# Mutating a nanobody against a bacterial HIT family protein

The target is a bacterial HIT family protein.

Target sequence: MPAWSHPERWQALCSGEACPICRRKQPLDVVARLEASWLTMQEHAAVRGYACLVARTHAVDLHDLPPDEAAAFMRDAQRVSRVLAEATGAVKMNYEIHGNTLPHLHMHFYPRFAGDAFEGVPIDPLSIPGYVYERGEFAALRDAVVRGLG

Starting nanobody, numbered sequentially rather than by an antibody scheme: DVQLVESGGGLVQPGGSLRLSCAASGFTSSLKQMGWFRQAPGKEREFIGAIIVGNGETFYAVSVKGRFTISRDNSKNTLYLQMNSLRPEDTAVYYCAAVSSPDGEIGSFFDYWGQGTLVTVSS

This is the structural model for those sequences.
């Protein structure tokens, strides 16, 4: 069921009162703090090199960020995109902002590769086997991304 | 929304087998994947494997591939983990997990978690 089918819970998530990121003061699996965001990466993910950029300010929609913070968030996205593309060798980066379950602004980065499961179309990450990193592969990729962000 | 309850944990000798169950209840028709994780004392949570609800396809972490098998009984909304050739290193609390949306908890692919069941492989 969509989160907004429960209006009181949806309002508490949108306000930040029930937001797990706000309650914890950061998302899980942070690998770097950027100008207006945290970058997260996790070992179990839909595709190799998946990362998520999470706004430090609790905002439901992009238009809820003050203009300077929105610009900073997009600068962070640009830096992450370059570093992640270089680290993974992706042929294209896909960017997605949803927030239908957790309305704290975040952007998904899906590196795309020739021959990948949804080649040429948007990925459906829940309909395919997740990428399982081999021993040491995730740490090496994470370290390369962190190094590239400087 | 969805509740997950694991069962079947216990003490088993090295080389033995054990089958864990995860009963799912609530709004289970929305689930897209179900899976298993484990956490040994003092270690981070480890992905074991998962099943895609729509087509039954399974996938596994390298550490358990060939020894563990995931299956699901759609009529009972129950996920299973068959563990064979158990080793002392498999000692952990085993968690059932499920996901219905790509926007789940950030930093976690899965939206729903059980409370876990302890498996001890005696050395």
């Amino acid at each position: 069921m969509p989160a907004w089918s429960h209006p009181e819970r949806w309002q508490a998530l949108c306000s930040g009162e029930a937001c797990p990121i706000c309650r914890r003061k950061q998302p899980l699996d942070v690998v770097a703090r950027l100008e207006a965001s945290w970058l997260t990466m996790q070992e179990h993910a839909a595709v190799r090199g998946y990362a998520c950029l999470v706004a430090r300010t609790h905002a439901v929609d992009l238009h809820d960020l003050p203009p300077d913070e929105a610009a900073a968030f997009m600068r962070d996205a640009q830096r992450v995109s370059r570093v992640l593309a270089e680290a993974t060798g992706a042929v294209k980066m896909n960017y997605e902002i949803h927030g239908n379950t957790l309305p704290h602004l975040h952007m998904h980065f899906y590196p795309r590769f020739a021959g990948d499961a949804f080649e040429g179309v948007p990925i459906d990450p829940l309909s395919i086997p997740g990428y399982v990193y081999e021993r040491g592969e995730f740490a090496a990729l994470r370290d390369a991304v962190v190094r590239g962000l400087g | 929304d969805v509740q997950l309850v694991e069962s079947g944990g216990g003490l088993v000798q090295p080389g033995g087998s054990l089958r864990l169950s995860c009963a799912a209840s609530g709004f289970t028709s929305s689930l897209k994947q179900m899976g298993w994780f484990r956490q040994a004392p003092g270690k981070e949570r480890e992905f074991i494997g998962a099943i895609i609800v729509g087509n039954g396809e399974t996938f596994y972490a390298v550490s358990v591939k060939g020894r563990f098998t995931i299956s699901r009984d759609n009529s009972k909304n129950t996920l299973y983990l068959q563990m064979n050739s158990l080793r002392p290193e498999d000692t952990a609390v085993y968690y059932c997990a499920a996901v219905s949306s790509p926007d789940g908890e950030i930093g976690s692919f899965f939206d729903y978690w059980g409370q876990g069941t302890l498996v001890t492989v005696s050395s």

All structures and binding outcomes here are computed predictions, and none has been checked by experiment.

## I52L/G104E

The starting nanobody is our first template, the best design so far against which a mutant is judged. Its I52, in CDR2, rests against target S127, I128 and P129, while its G104, in CDR3, only grazes target T101 and L102. If I52L/G104E is introduced, the nanobody is predicted to bind far worse.

The mutant has no reliable docked structure, so there are no new contacts to inspect. Leucine branches differently from isoleucine, and glutamate adds bulk and charge where there was no side chain. Either could be responsible, and neither is kept.

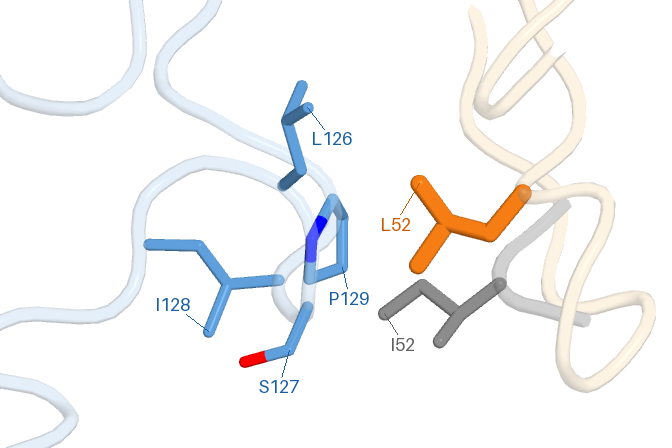
I52L in close-up, with the old side chain in gray, the new one in orange and target L126, S127, I128 and P129 in blue. Throughout, dashed lines are the polar contacts of just the one model drawn; the text counts only contacts that most of the models share.

## G54S

G54S adds a small polar side chain at a CDR2 position that has no lasting contact with the target. Carrying it, the nanobody is expected to bind about as well as the template.

The serine finds no steady partner either, which probably explains the result. A backbone hydrogen bond appears between binder S108 and target Q42 without evident benefit, and the template stays.

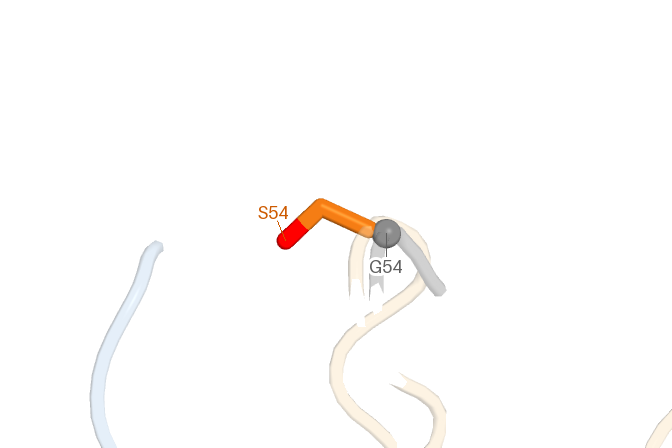
G54S, with no target residue near enough to be drawn.

## I106L

In CDR3, I106 nestles among target I21, V54, L102 and H106, a largely hydrophobic group. Applied to this nanobody, I106L is predicted to be roughly neutral for binding.

Leucine leaves those partners and leans on target P20. One nonpolar contact may be compensating for the others, suggesting some freedom at this position. The template keeps isoleucine.

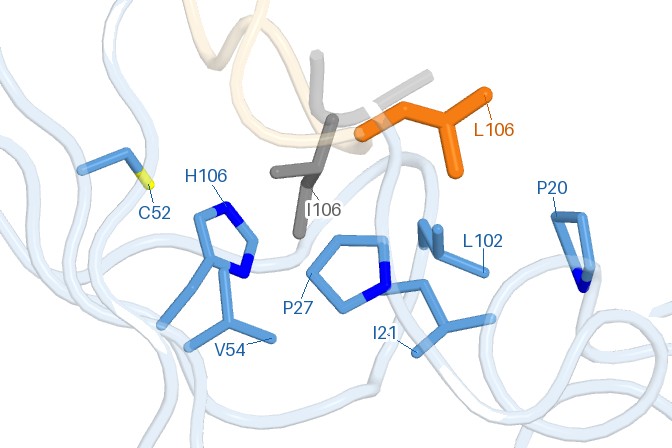
I106L among target P20, I21, C52, V54, L102 and H106.

## I52A/D103Y

This mutant trims binder I52, which lies against target S127 to P129, and enlarges D103 in CDR3. The aspartate touches target H98, G99 and T101, and hydrogen bonds to target H108 and the backbone of G99 and N100. The computed outcome of I52A/D103Y is a greatly destabilized complex.

No convincing binding arrangement emerges. Alanine offers little packing surface, and tyrosine is a bulky substitute for a carboxylate that can accept several hydrogen bonds. Both are plausible causes, and the pair is dropped.

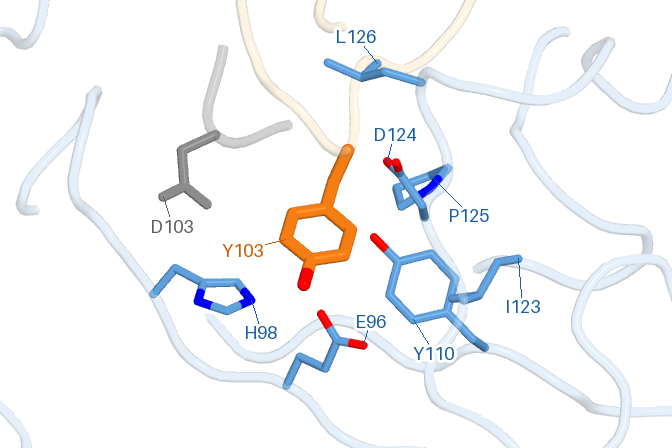
D103Y, with the mutant overlaid on the template's pose, near target E96, H98, Y110 and I123 to L126.

## I52F

Here binder I52 changes alone, putting an aromatic ring where isoleucine meets target S127, I128 and P129. In this nanobody, I52F sharply reduces predicted binding.

The mutant cannot be placed on the target with confidence. Since nothing else changes, hydrophobicity alone is evidently insufficient here, and the ring is probably too large for the space. Isoleucine stays.

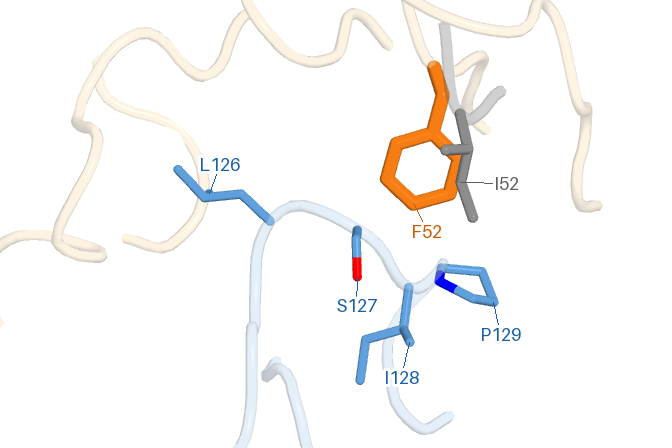
I52F beside target L126, S127, I128 and P129.

## F59Y/G107T

F59, in CDR2, contacts target H44, P129 and G130, while G107, in CDR3, brushes target L28, D29 and Q42. Once F59Y/G107T is introduced, the modelled interaction strengthens, and this mutant becomes the template.

Y59 retains the packing against target P129 and G130, reaches V132 and hydrogen bonds to H44. Tyrosine can do this because it adds a polar group while preserving the ring. T107 only skims target L28 and Q42, so F59Y looks the likelier contributor, though this mutant cannot separate the two.

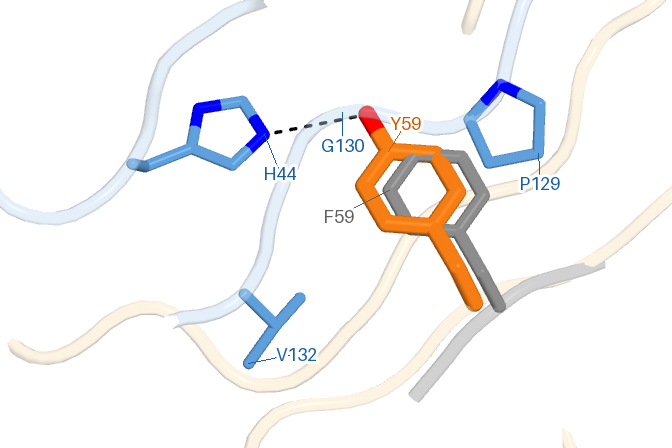
F59Y with target H44, P129, G130 and V132.

## Q33V/I52M

Q33, in CDR1, hydrogen bonds to the target backbone at L126 and I128, along the same stretch that binder I52 rests on. With Q33V/I52M, the nanobody is expected to bind far worse than the new template.

There is no trustworthy pose to examine. A valine side chain cannot make glutamine's hydrogen bonds, and methionine is longer and more flexible than isoleucine, so both might loosen the hold on this stretch. Neither is carried forward.

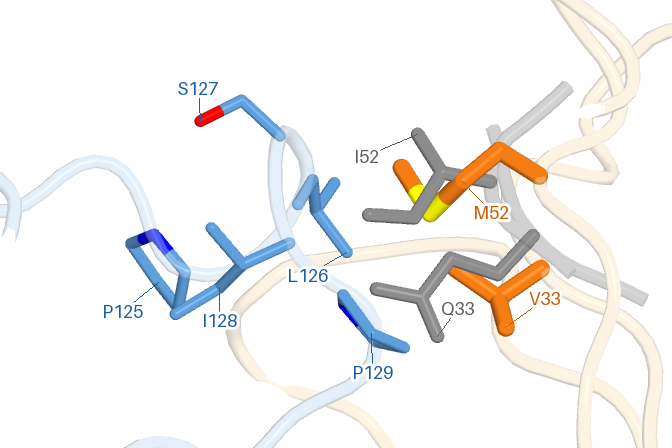
Q33V/I52M along target residues P125 to P129.

## P102F/F109M

These mutations add one aromatic ring to CDR3 and remove another. In the template, P102 touches target L126, and F109 touches target H44, A46 and L126. Carrying P102F/F109M, the nanobody is essentially unchanged in predicted binding.

F102 spreads across target A46, Y50, H108, Y110, P125 and L126, whereas M109 holds on to L126 alone. A gain at one position may offset a loss at the other, or both may matter little. The template is retained.

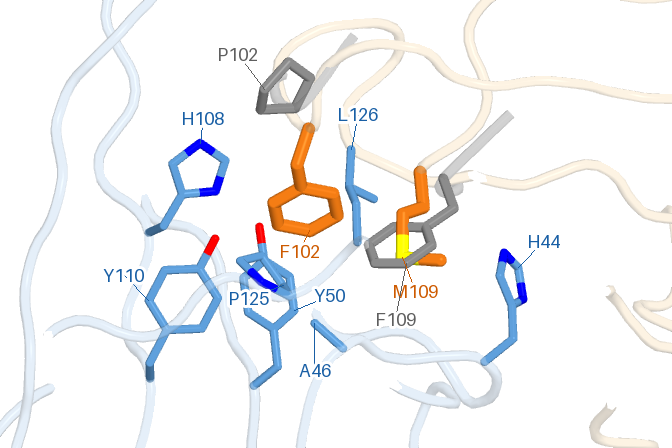
P102F/F109M with target H44, A46, Y50, H108, Y110, P125 and L126.

## V99E/D103Y

Also in CDR3, V99 sits against target L126, and D103 now hydrogen bonds to the backbone of target G99, N100 and T101. Applied to the template, V99E/D103Y is predicted to be highly detrimental.

No dependable complex results, and the pair is discarded. Glutamate would put a charge beside a leucine, while tyrosine would probably disrupt the backbone hydrogen bonds. Both mutants containing D103Y fare badly, but each has a second mutation, so the evidence against it is circumstantial.

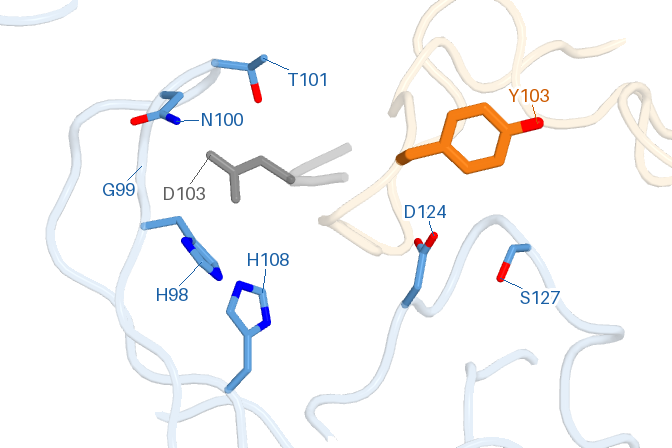
D103Y, with the mutant overlaid on the template's pose, near target H98 to T101, H108, D124 and S127.

## I106R/F109V

Binder I106 is surrounded by target I21, C52, V54, L102 and H106, and binder F109 lies against target H44, A46 and L126. The computed outcome of I106R/F109V is a complex about as stable as the template's.

The pose shifts, however. R106 lies against target L28, D29 and Q42, forming a salt bridge with D29, while V109 hardly reaches target Q42 and H44. Binder P102, D103 and E105 gain contacts with target P125, N100 and I21 respectively, and binder Y59 loses its hydrogen bond to target H44. The new interactions seem to balance the lost ones, and the template stands.

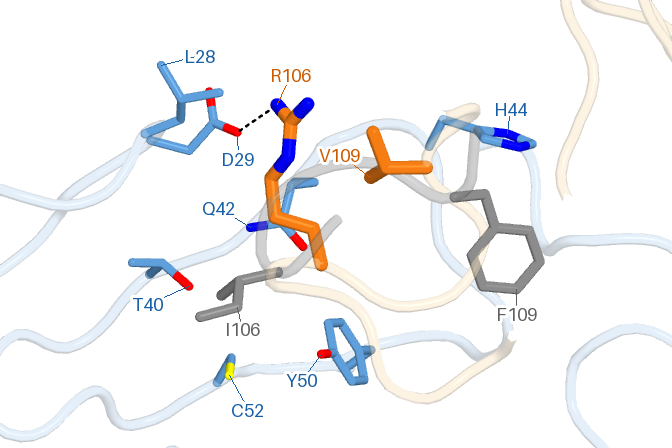
I106R/F109V with target L28, D29, Q42, H44, Y50 and C52.

## I52M

Methionine now replaces binder I52 against target S127, I128 and P129, with binder Q33 left intact. In this nanobody, I52M reduces predicted binding.

M52 still touches target S127 and I128 but loses P129, suggesting that an unbranched chain fits this surface less snugly. The setback is smaller than with Q33V/I52M, which implies that Q33V does harm of its own in that pair. The mutation is not kept.

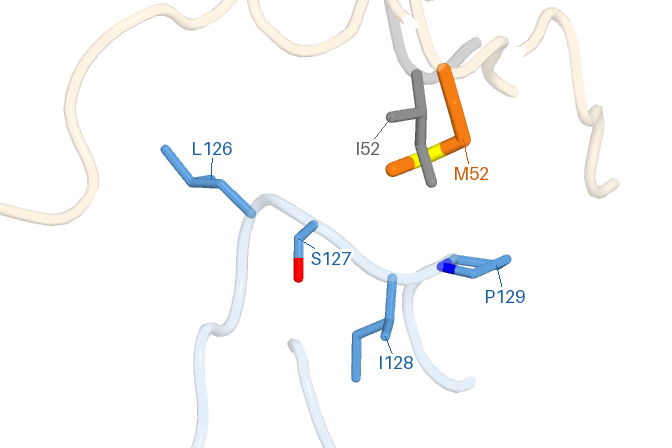
I52M beside target L126, S127, I128 and P129.

## G104S

In the current template, G104 of CDR3 has no persistent target contact. Once G104S is introduced, the modelled interaction carries on much as before.

Serine makes no steady contact either. The loop apparently tolerates a small side chain here, although that says little about the larger, charged glutamate tried earlier. The template keeps glycine.

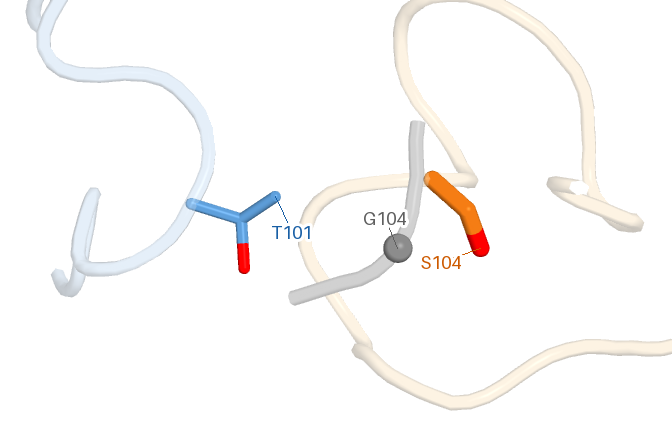
G104S near target T101.

## I52V

I52V removes a single carbon from the CDR2 side chain facing target S127, I128 and P129. If this mutation is made, the nanobody is predicted to bind better, so V52 joins the template.

Valine touches the same three residues, so the contacts alone do not explain the gain. Like isoleucine, it branches at the beta carbon, right next to the backbone. A tight site that prefers a compact, beta-branched shape would account for this result and for the poorer ones with methionine and phenylalanine. It would also fit the double mutants containing leucine and alanine.

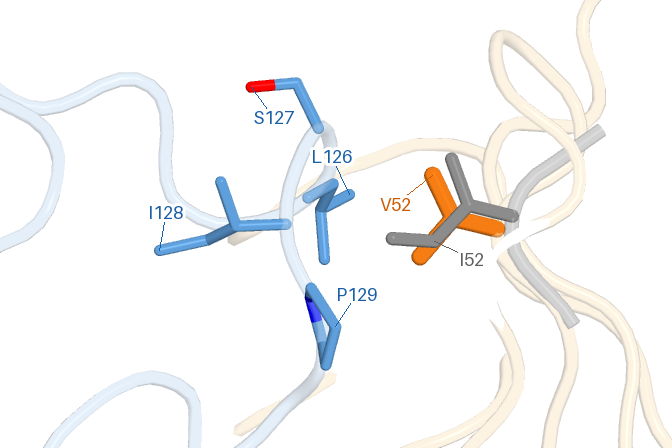
I52V beside target L126, S127, I128 and P129.

## T107G

T107G restores the original CDR3 glycine, removing a threonine that makes only glancing contact with target L28 and L102. Carrying this reversion, the nanobody is about level with the template in predicted binding.

The G107 backbone hydrogen bonds to target Q42, and binder E105 gains a salt bridge with target R24. Threonine appears dispensable in this background, which supports F59Y as the main source of the earlier gain. With no advantage to reverting, T107 stays.

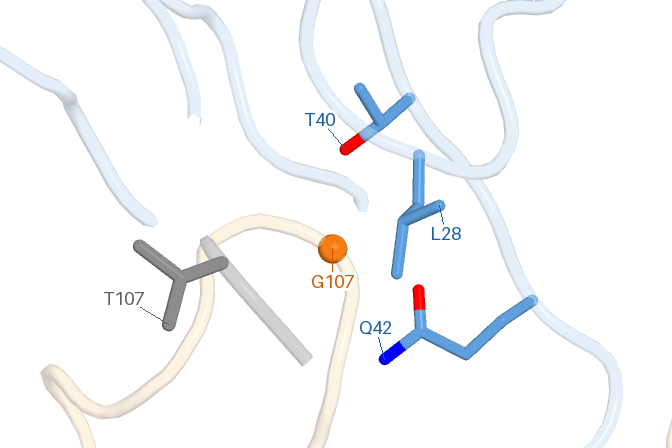
T107G, with the template overlaid on the mutant's pose, near target L28, T40 and Q42.

## E105Q

E105, in CDR3, rests against target Y50 and hydrogen bonds through its backbone to target Q42. Glutamine has nearly the same shape without the charge. Applied to this nanobody, E105Q is predicted to be beneficial, and it is kept.

Q105 makes the same contacts, so they offer no direct explanation. One possibility is that a neutral amide is easier to shield from water beside target Y50 than a carboxylate, which has no salt bridge to the target in this template.

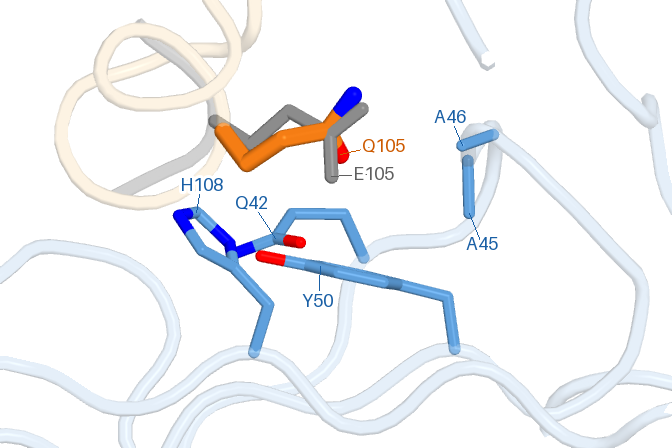
E105Q with target Q42, A45, A46, Y50 and H108.

## The resulting design: I52V/F59Y/E105Q/G107T

The best design overall carries these four mutations. It is predicted to bind far better than the starting nanobody, and its interface is modelled with confidence.

Final sequence: DVQLVESGGGLVQPGGSLRLSCAASGFTSSLKQMGWFRQAPGKEREFIGAIVVGNGETYYAVSVKGRFTISRDNSKNTLYLQMNSLRPEDTAVYYCAAVSSPDGQITSFFDYWGQGTLVTVSS

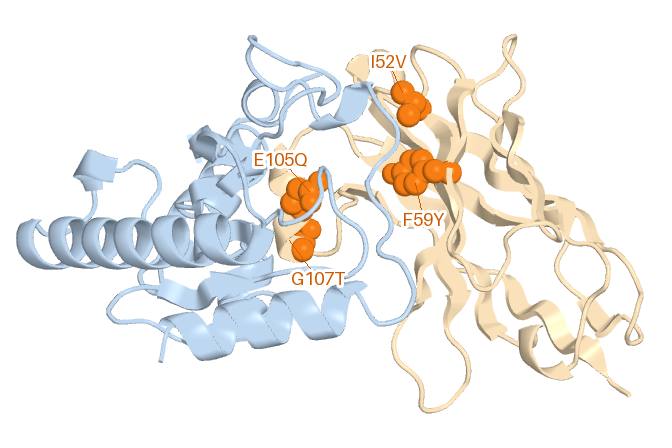
The whole final complex, with the target in pale blue, the nanobody in pale orange and the side chains of I52V/F59Y/E105Q/G107T as orange spheres.

## What this target wants from a binder

The predictions favor a close fit along target L126 to V132. Binder position 52 does best with a compact, beta-branched side chain, valine ahead of isoleucine. Position 33 favors glutamine, which hydrogen bonds to the target backbone, while binder K32, V99 and F109 gather around target L126. Tyrosine appears preferable at binder position 59, perhaps for its packing against target P129, G130 and V132, since its hydrogen bond to H44 is absent from the final model.

A second anchor appears to be the target loop from G99 to L102, whose backbone hydrogen bonds to binder D103. That argues for keeping a short carboxylate there, although D103 is never changed alone. Nearby, binder position 105 favors neutral glutamine over glutamate. Binder I106 occupies a hydrophobic patch, yet the substitutions tried at positions 102, 106 and 109, mostly in pairs, rearrange contacts with little predicted effect. Small residues at binder positions 54, 104 and 107 are similarly tolerated.

The predictions most clearly disfavor aromatic or long side chains at binder position 52, and the loss of glutamine at 33. With less certainty, they also warn against leucine or alanine at 52, a bulky ring at 103 and a negative charge at 99 or 104. On this target, they favor small adjustments of shape and charge that preserve the hydrogen bonds to its backbone.